Shaping a minibinder for FliW

A phenylalanine sits on a helix of the flagellar assembly factor FliW, with an aspartate close by and a hydrophobic strand alongside. This is the target site for an 82-residue minibinder, which approaches with an opening loop and its first two helices. Every structure and every shift in binding described here comes from computation, not from experiment.

The target: MELQTSRFGTITVEEDMIYSFSNGIPGFEGENSFILISPEEDKPLSYLQSVNNGDLAFIITDPFVFYPEYDFELPESAIADLEIESVDQVIIQSIISINGDMEAATMNLIAPIVINTNNRVGKQVVLGNVSYTTKHPLFALADK

The starting binder: QHLRMSAEGYYAAIEMALEKRYGKARGKKIFRVWHLKFEMLLLILRYELLAASLDGKERRKLKAEYGAKLKVLIDQLDAVLQ

Predicted structure:
Amino acid sequence: MELQTSRFGTITVEEDMIYSFSNGIPGFEGENSFILISPEEDKPLSYLQSVNNGDLAFIITDPFVFYPEYDFELPESAIADLEIESVDQVIIQSIISINGDMEAATMNLIAPIVINTNNRVGKQVVLGNVSYTTKHPLFALADK
Amino acid sequence: QHLRMSAEGYYAAIEMALEKRYGKARGKKIFRVWHLKFEMLLLILRYELLAASLDGKERRKLKAEYGAKLKVLIDQLDAVLQ
Repeated sequence: MELQTSRFGTITVEEDMIYSFSNGIPGFEGENSFILISPEEDKPLSYLQSVNNGDLAFIITDPFVFYPEYDFELPESAIADLEIESVDQVIIQSIISINGDMEAATMNLIAPIVINTNNRVGKQVVLGNVSYTTKHPLFALADK
Repeated sequence: QHLRMSAEGYYAAIEMALEKRYGKARGKKIFRVWHLKFEMLLLILRYELLAASLDGKERRKLKAEYGAKLKVLIDQLDAVLQ
């Protein structure tokens, strides 16, 4: 099928490209189908593009590259919902919020996007018992 | 059942997945190349963002600093590709 998007123009979407988010994403619970778009010029950033809403895409990236100390336990409910059997099925991404410019960009570490690549099912997982927040700086000061 | 996610464990799992798909030696090589290229892209992005507000001597100094960091990664990539 063809999808009209605000950011990428018209894109062709095949059924095997679609990731299912059965509960959507918090604030966007009706958006249950997404594709991953990784433009070479935007790396290390990628996009979680809604299939049903061409104006909706979340900017995502690998949080472990920016925060090597990032460490958490996946809740049992998330393991069950995503049908995770092994760690090599799992992709972790964090949503980035850009409020003006990239120097002020923040990363949501308390609620990562978790995807099982084997069945192409995903979920935004809110972590418990952690000190992370929704707004960790993407670019920390050089002397820190 | 509990599953712990850390940088070390996460990248080990990615490497394991590549080794399953491409074989041990080739999978490890693919992982090393991927990881190095990713770090090189982050370094370039950070330079471009920091440099956007600089000019003259300050920009040349920053470019030299980041160029040296980038050369280290390029040498590592060349070693992997041999």

Q: Binder Tyr10 lies against target Phe64, Ile91 and Ile92 and hydrogen-bonds to the Ile92 backbone, while binder Leu49 touches target Met102 and Phe139. What happens with Tyr10 to Phe plus Leu49 to Val?

A: The pair comes out behind in the prediction. The model cannot place this variant reliably, so its contacts are unknown.

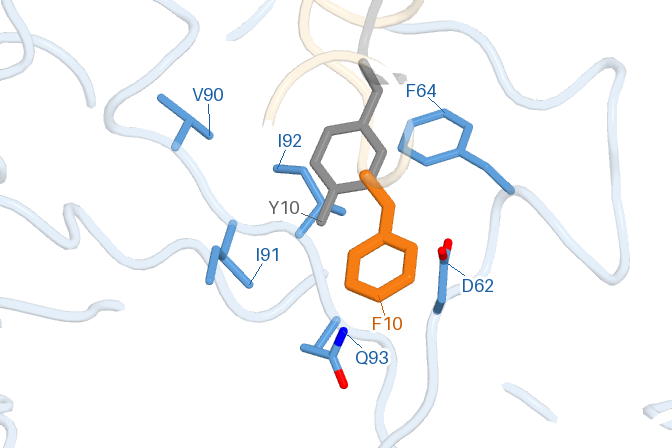
Tyr10 (gray) to Phe (orange), overlaid on the earlier pose, with target Phe64, Ile91 and Ile92 in blue. These views use one predicted model apiece and draw its polar contacts as dashes; some don't hold up in repeat predictions, and the text doesn't count them.

Q: In the binder's loop, Met5 pairs backbones with target Phe72 and touches Leu74 and Ile92. What about Met5 to Leu, with Leu62 to Ala at a third-helix position lacking steady target contact?

A: The calculation disfavors them. No dependable arrangement emerges, and the two effects cannot be separated.

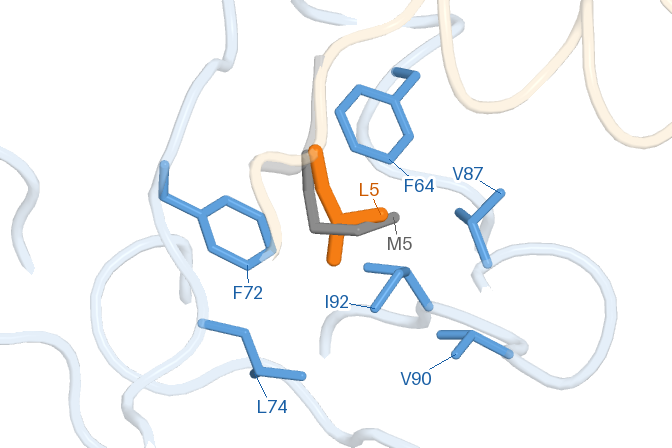
Met5 to Leu near target Phe72, Leu74 and Ile92.

Q: How does Tyr10 to Phe fare alone, at the position bonded to target Ile92?

A: It is less likely to bind, by the model, and its placement is uncertain. Phenylalanine keeps the ring but lacks the hydroxyl, suggesting that the hydrogen bond matters.

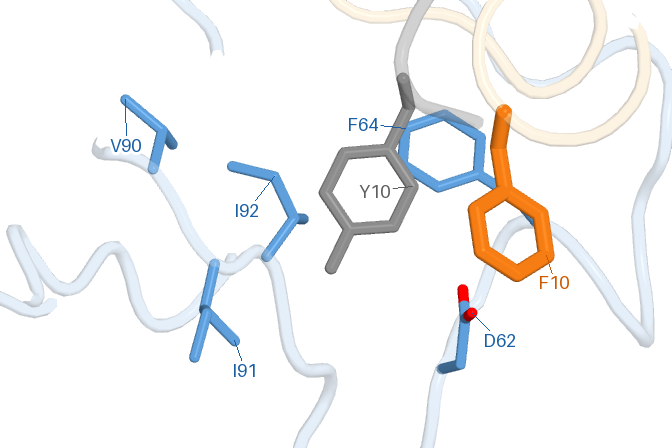
Tyr10 to Phe beside target Phe64 and Ile92.

Q: Binder Tyr11 touches target Phe64 and hydrogen-bonds to Asp62 and the Val65 backbone; binder Phe38 covers target Pro44, Asp62 and Val65. What follows from Tyr11 to Leu with Phe38 to Tyr?

A: This trial falls behind in the prediction, without a trustworthy structure. Leucine cannot make tyrosine's side-chain hydrogen bonds, though the added hydroxyl at 38 could also interfere.

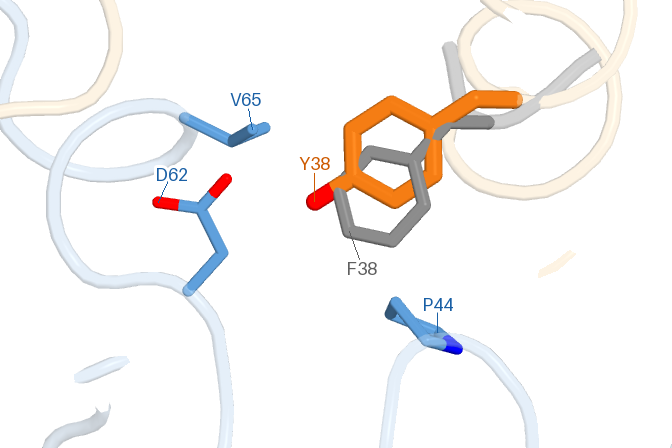
Phe38 to Tyr, overlaid on the earlier pose, near target Pro44, Asp62 and Val65.

Q: What about Met5 to Asn, amid target Phe72, Leu74 and Ile92?

A: The model rates binding less likely and settles on no clear position. A short polar side chain probably suits these greasy neighbors poorly.

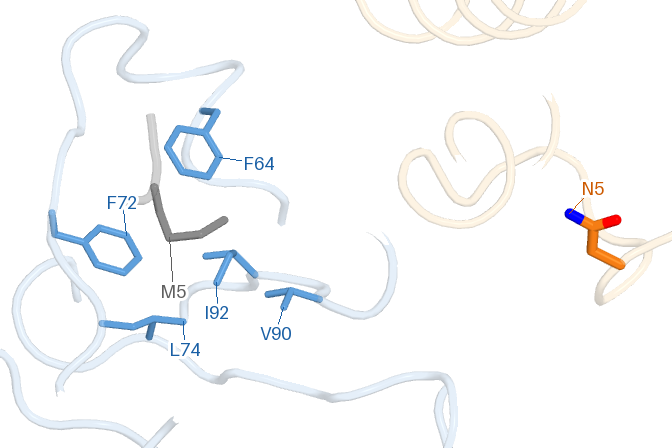
Met5 to Asn, overlaid on the earlier pose, near target Phe72, Leu74 and Ile92.

Q: Binder Arg4 forms a salt bridge with target Asp71, and binder Leu45 touches target Pro44 and Phe139. How do Arg4 to Glu and Leu45 to Ile fare?

A: They are disfavored by the calculation, which leaves the complex unresolved. Repulsion between glutamate and Asp71 is plausible, but neither substitution is tested alone.

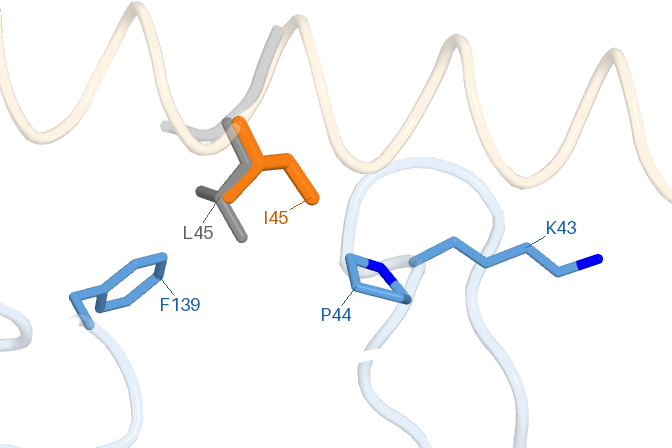
Binder Leu45 to Ile, overlaid on the earlier pose, near target Pro44 and Phe139.

Q: Binder His2 hydrogen-bonds to target Glu73 and touches Glu76. What if His2 to Lys accompanies Tyr10 to Val, which removes the ring beside target Phe64?

A: The variant comes out behind in the prediction, with no reliable placement. Losing tyrosine's ring and hydroxyl may be explanation enough.

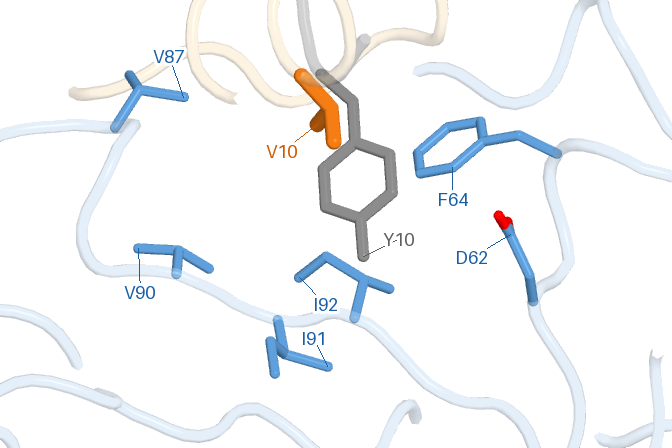
Tyr10 to Val near target Phe64, Ile91 and Ile92.

Q: On the binder's first helix, Ala13 meets target Val87. What comes of Ala13 to Leu together with Tyr10 to Arg, opposite target Ile92?

A: Binding is less likely, by the model, and the geometry is unclear. Arginine may bring charge into a hydrophobic spot, while leucine may crowd Val87.

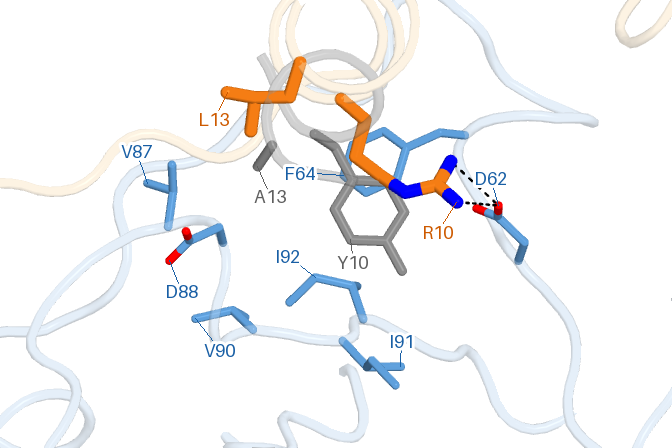
Tyr10 to Arg and Ala13 to Leu near target Phe64, Val87 and Ile92.

Q: Binder Ala7 rests against target Phe64 and Pro68. What does Ala7 to Ser do?

A: The calculation disfavors it and offers no convincing complex. Serine's hydroxyl may lack a partner on this nonpolar patch. The starting binder remains the best design so far.

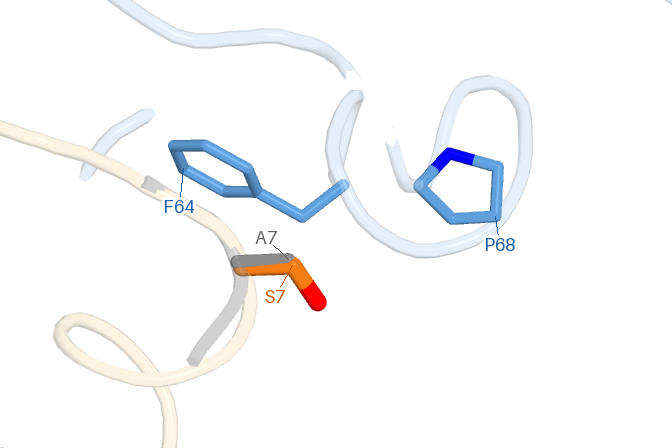
Ala7 to Ser beside target Phe64 and Pro68.

Q: Binder Leu3 pairs backbones with target Leu74 and touches Val87; binder Leu42 meets target Pro44, Val65 and Phe66. What about Leu3 to Ile with Leu42 to Ala?

A: The pair comes out far ahead in the prediction, and both are carried forward. Ile3 keeps its predecessor's contacts and adds target Ile79, while Ala42 touches only Phe66. Binder Leu41 gains target Asp42 and Pro44, and binder Glu48 forms a salt bridge with target Lys43, although binder Lys20 loses its bridge to target Asp88. Alanine may let the second helix seat better.

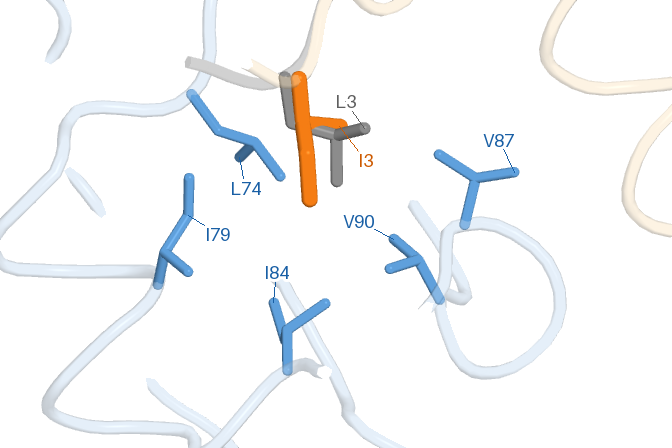
Leu3 to Ile among target Leu74, Ile79 and Val87.

Q: What does Glu48 to Arg do to a position that pairs with target Lys43?

A: It makes binding less likely, by the model, than for the best design so far. Arg48 finds no lasting partner, probably because like charges now face each other.

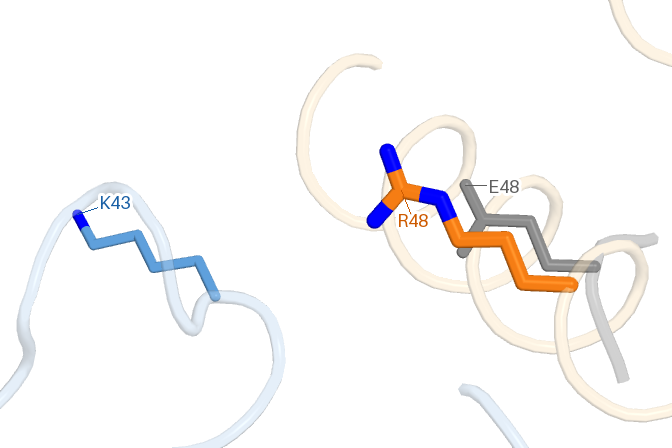
Glu48 to Arg beside target Lys43.

Q: Binder Arg46 touches target Phe139 and, like binder Tyr11, hydrogen-bonds to the target's Val65 backbone. How do Tyr11 to Lys and Arg46 to Phe fare?

A: The calculation strongly disfavors them. Phe46 lies against target Phe66 and Phe139, but Lys11 makes no steady contact, and binder Glu48 loses its salt bridge. Losing Tyr11's interactions is a likely cause, though it is not isolated.

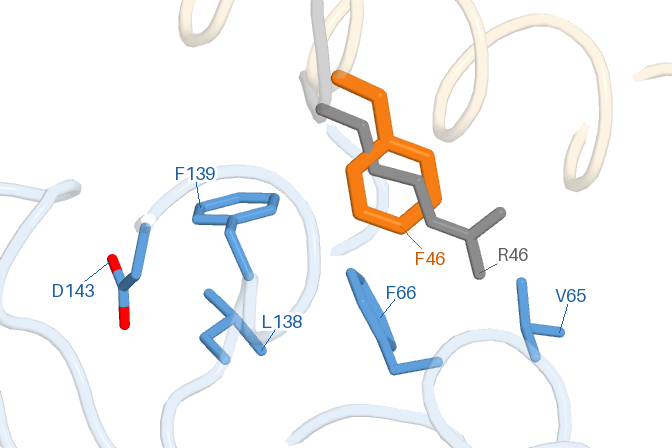
Arg46 to Phe near target Val65, Phe66 and Phe139.

Q: Binder Ala13 now touches target Val87 and Asp88. What happens with Ala13 to Gly?

A: Glycine is favored by the calculation and joins the best design so far. It only grazes those residues, and some hydrophobic contacts nearby disappear, but binder Lys20 regains its bridge to Asp88. Removing the methyl group may let the helix lean toward that aspartate.

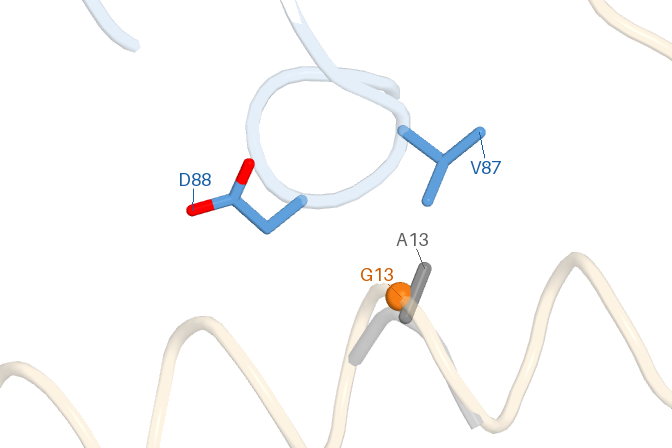
Ala13 to Gly beside target Val87 and Asp88.

Q: Binder Gln1 only brushes the target around Glu85, and binder Arg46 rests on target Phe139. What about Gln1 to Lys with Arg46 to Asp?

A: Together they come out behind in the prediction. Lys1 hydrogen-bonds to the Glu85 backbone, while Asp46 keeps Phe139 and bonds to the backbone of target Ala140. These contacts do not explain the result.

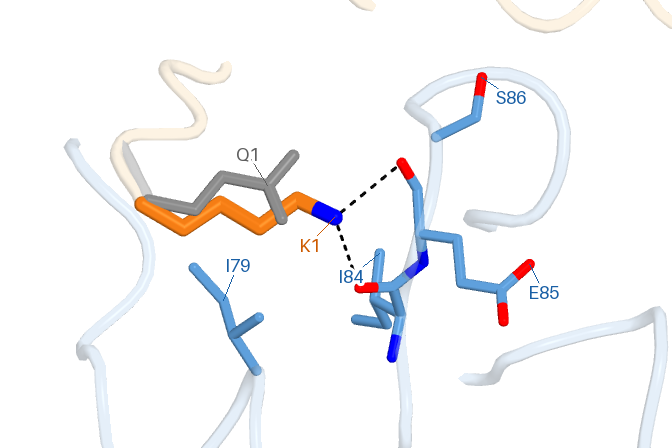
Gln1 to Lys near target Ile84 and Glu85.

Q: Binder Ala42 touches target Phe66. How does Ala42 to Leu, restoring the starting residue, fare?

A: It is far less likely to bind, by the model. Leucine adds target Val65, but binder Leu41 loses target Lys43. This trial isolates position 42 and suggests that bulk there props the helix away.

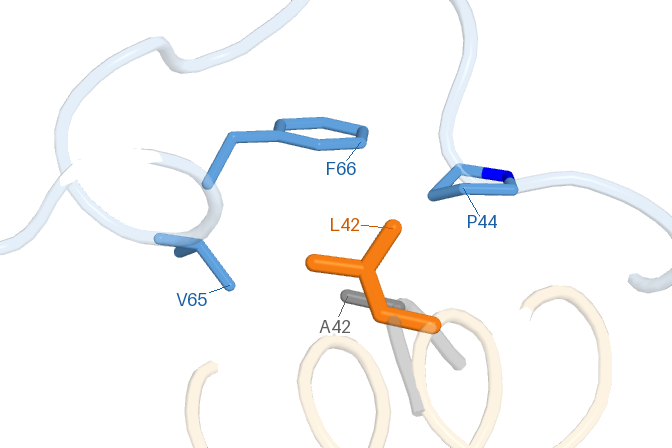
Binder Ala42 to Leu near target Pro44, Val65 and Phe66.

Q: Binder Leu41 lies along target Asp42, Lys43 and Pro44, and binder Leu49 against target Met102 and Phe139. What comes of Leu41 to Ala plus Leu49 to Val?

A: The prediction puts this pair ahead, and both stay. Ala41 keeps Lys43 and Pro44, Val49 adds target Glu103, and binder Ala42 reaches Pro44. Smaller side chains may allow a closer fit. Val49 also appeared in the disfavored first trial, but alongside Phe10, which is disfavored alone.

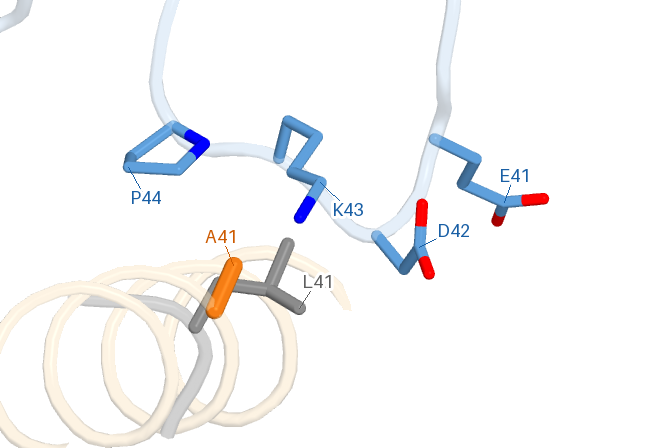
Leu41 to Ala beside target Asp42, Lys43 and Pro44.

Q: Binder Arg46 still leans on target Phe139. What does Arg46 to Thr do?

A: The calculation favors it, and it is kept. Thr46 retains Phe139, and binder Leu50 now reaches target Leu141. A compact, uncharged side chain may help the helix settle against this target loop.

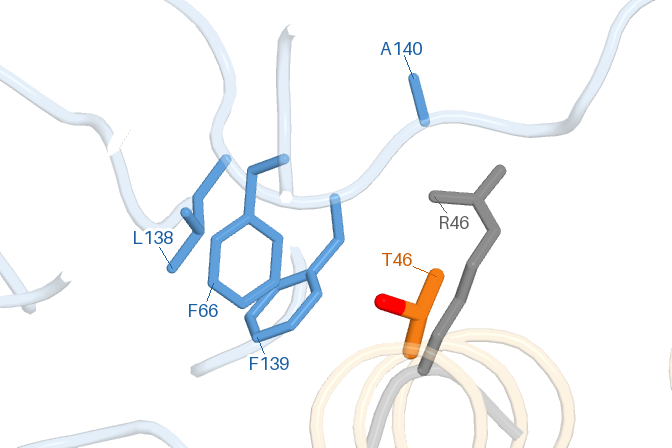
Arg46 to Thr near target Phe66, Phe139 and Ala140.

The best design overall carries Ile3, Gly13, Ala41, Ala42, Thr46 and Val49, and comes out far ahead of the start in the prediction.

Its sequence: QHIRMSAEGYYAGIEMALEKRYGKARGKKIFRVWHLKFEMAALILTYEVLAASLDGKERRKLKAEYGAKLKVLIDQLDAVLQ

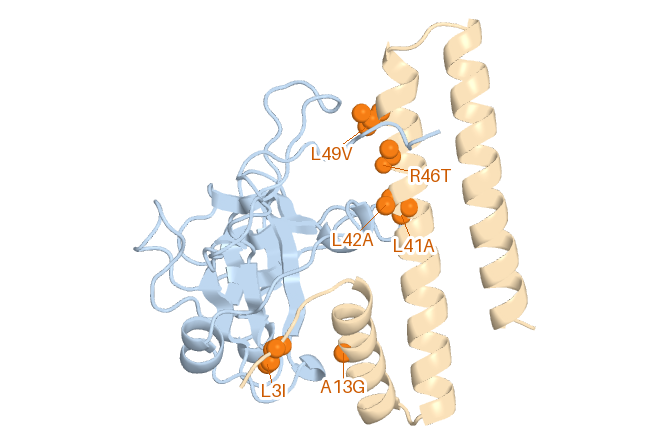
The final complex, with FliW pale blue, the binder pale orange and side chains that differ from the start as orange spheres.

The predictions favor a binder whose loop pairs backbones with target Phe72 and Leu74, with hydrophobic Ile3 and Met5 tucked alongside and positive Arg4 facing target Asp71. On the first helix, they favor small, nonpolar Ala7 and tyrosines at 10 and 11, whose rings meet target Phe64 and whose hydroxyls can hydrogen-bond nearby. Glycine suits position 13, with Lys20 reaching target Asp88.

On the second helix, Phe38 and Leu45 pack around target Pro44, and the predictions favor small neighbors: alanine at 42 most clearly, threonine at 46, and Ala41 with Val49 as a pair. They argue against replacing either interface tyrosine, putting polar side chains at 5 or 7, facing target Lys43 with a positive charge, or adding bulk at binder position 42.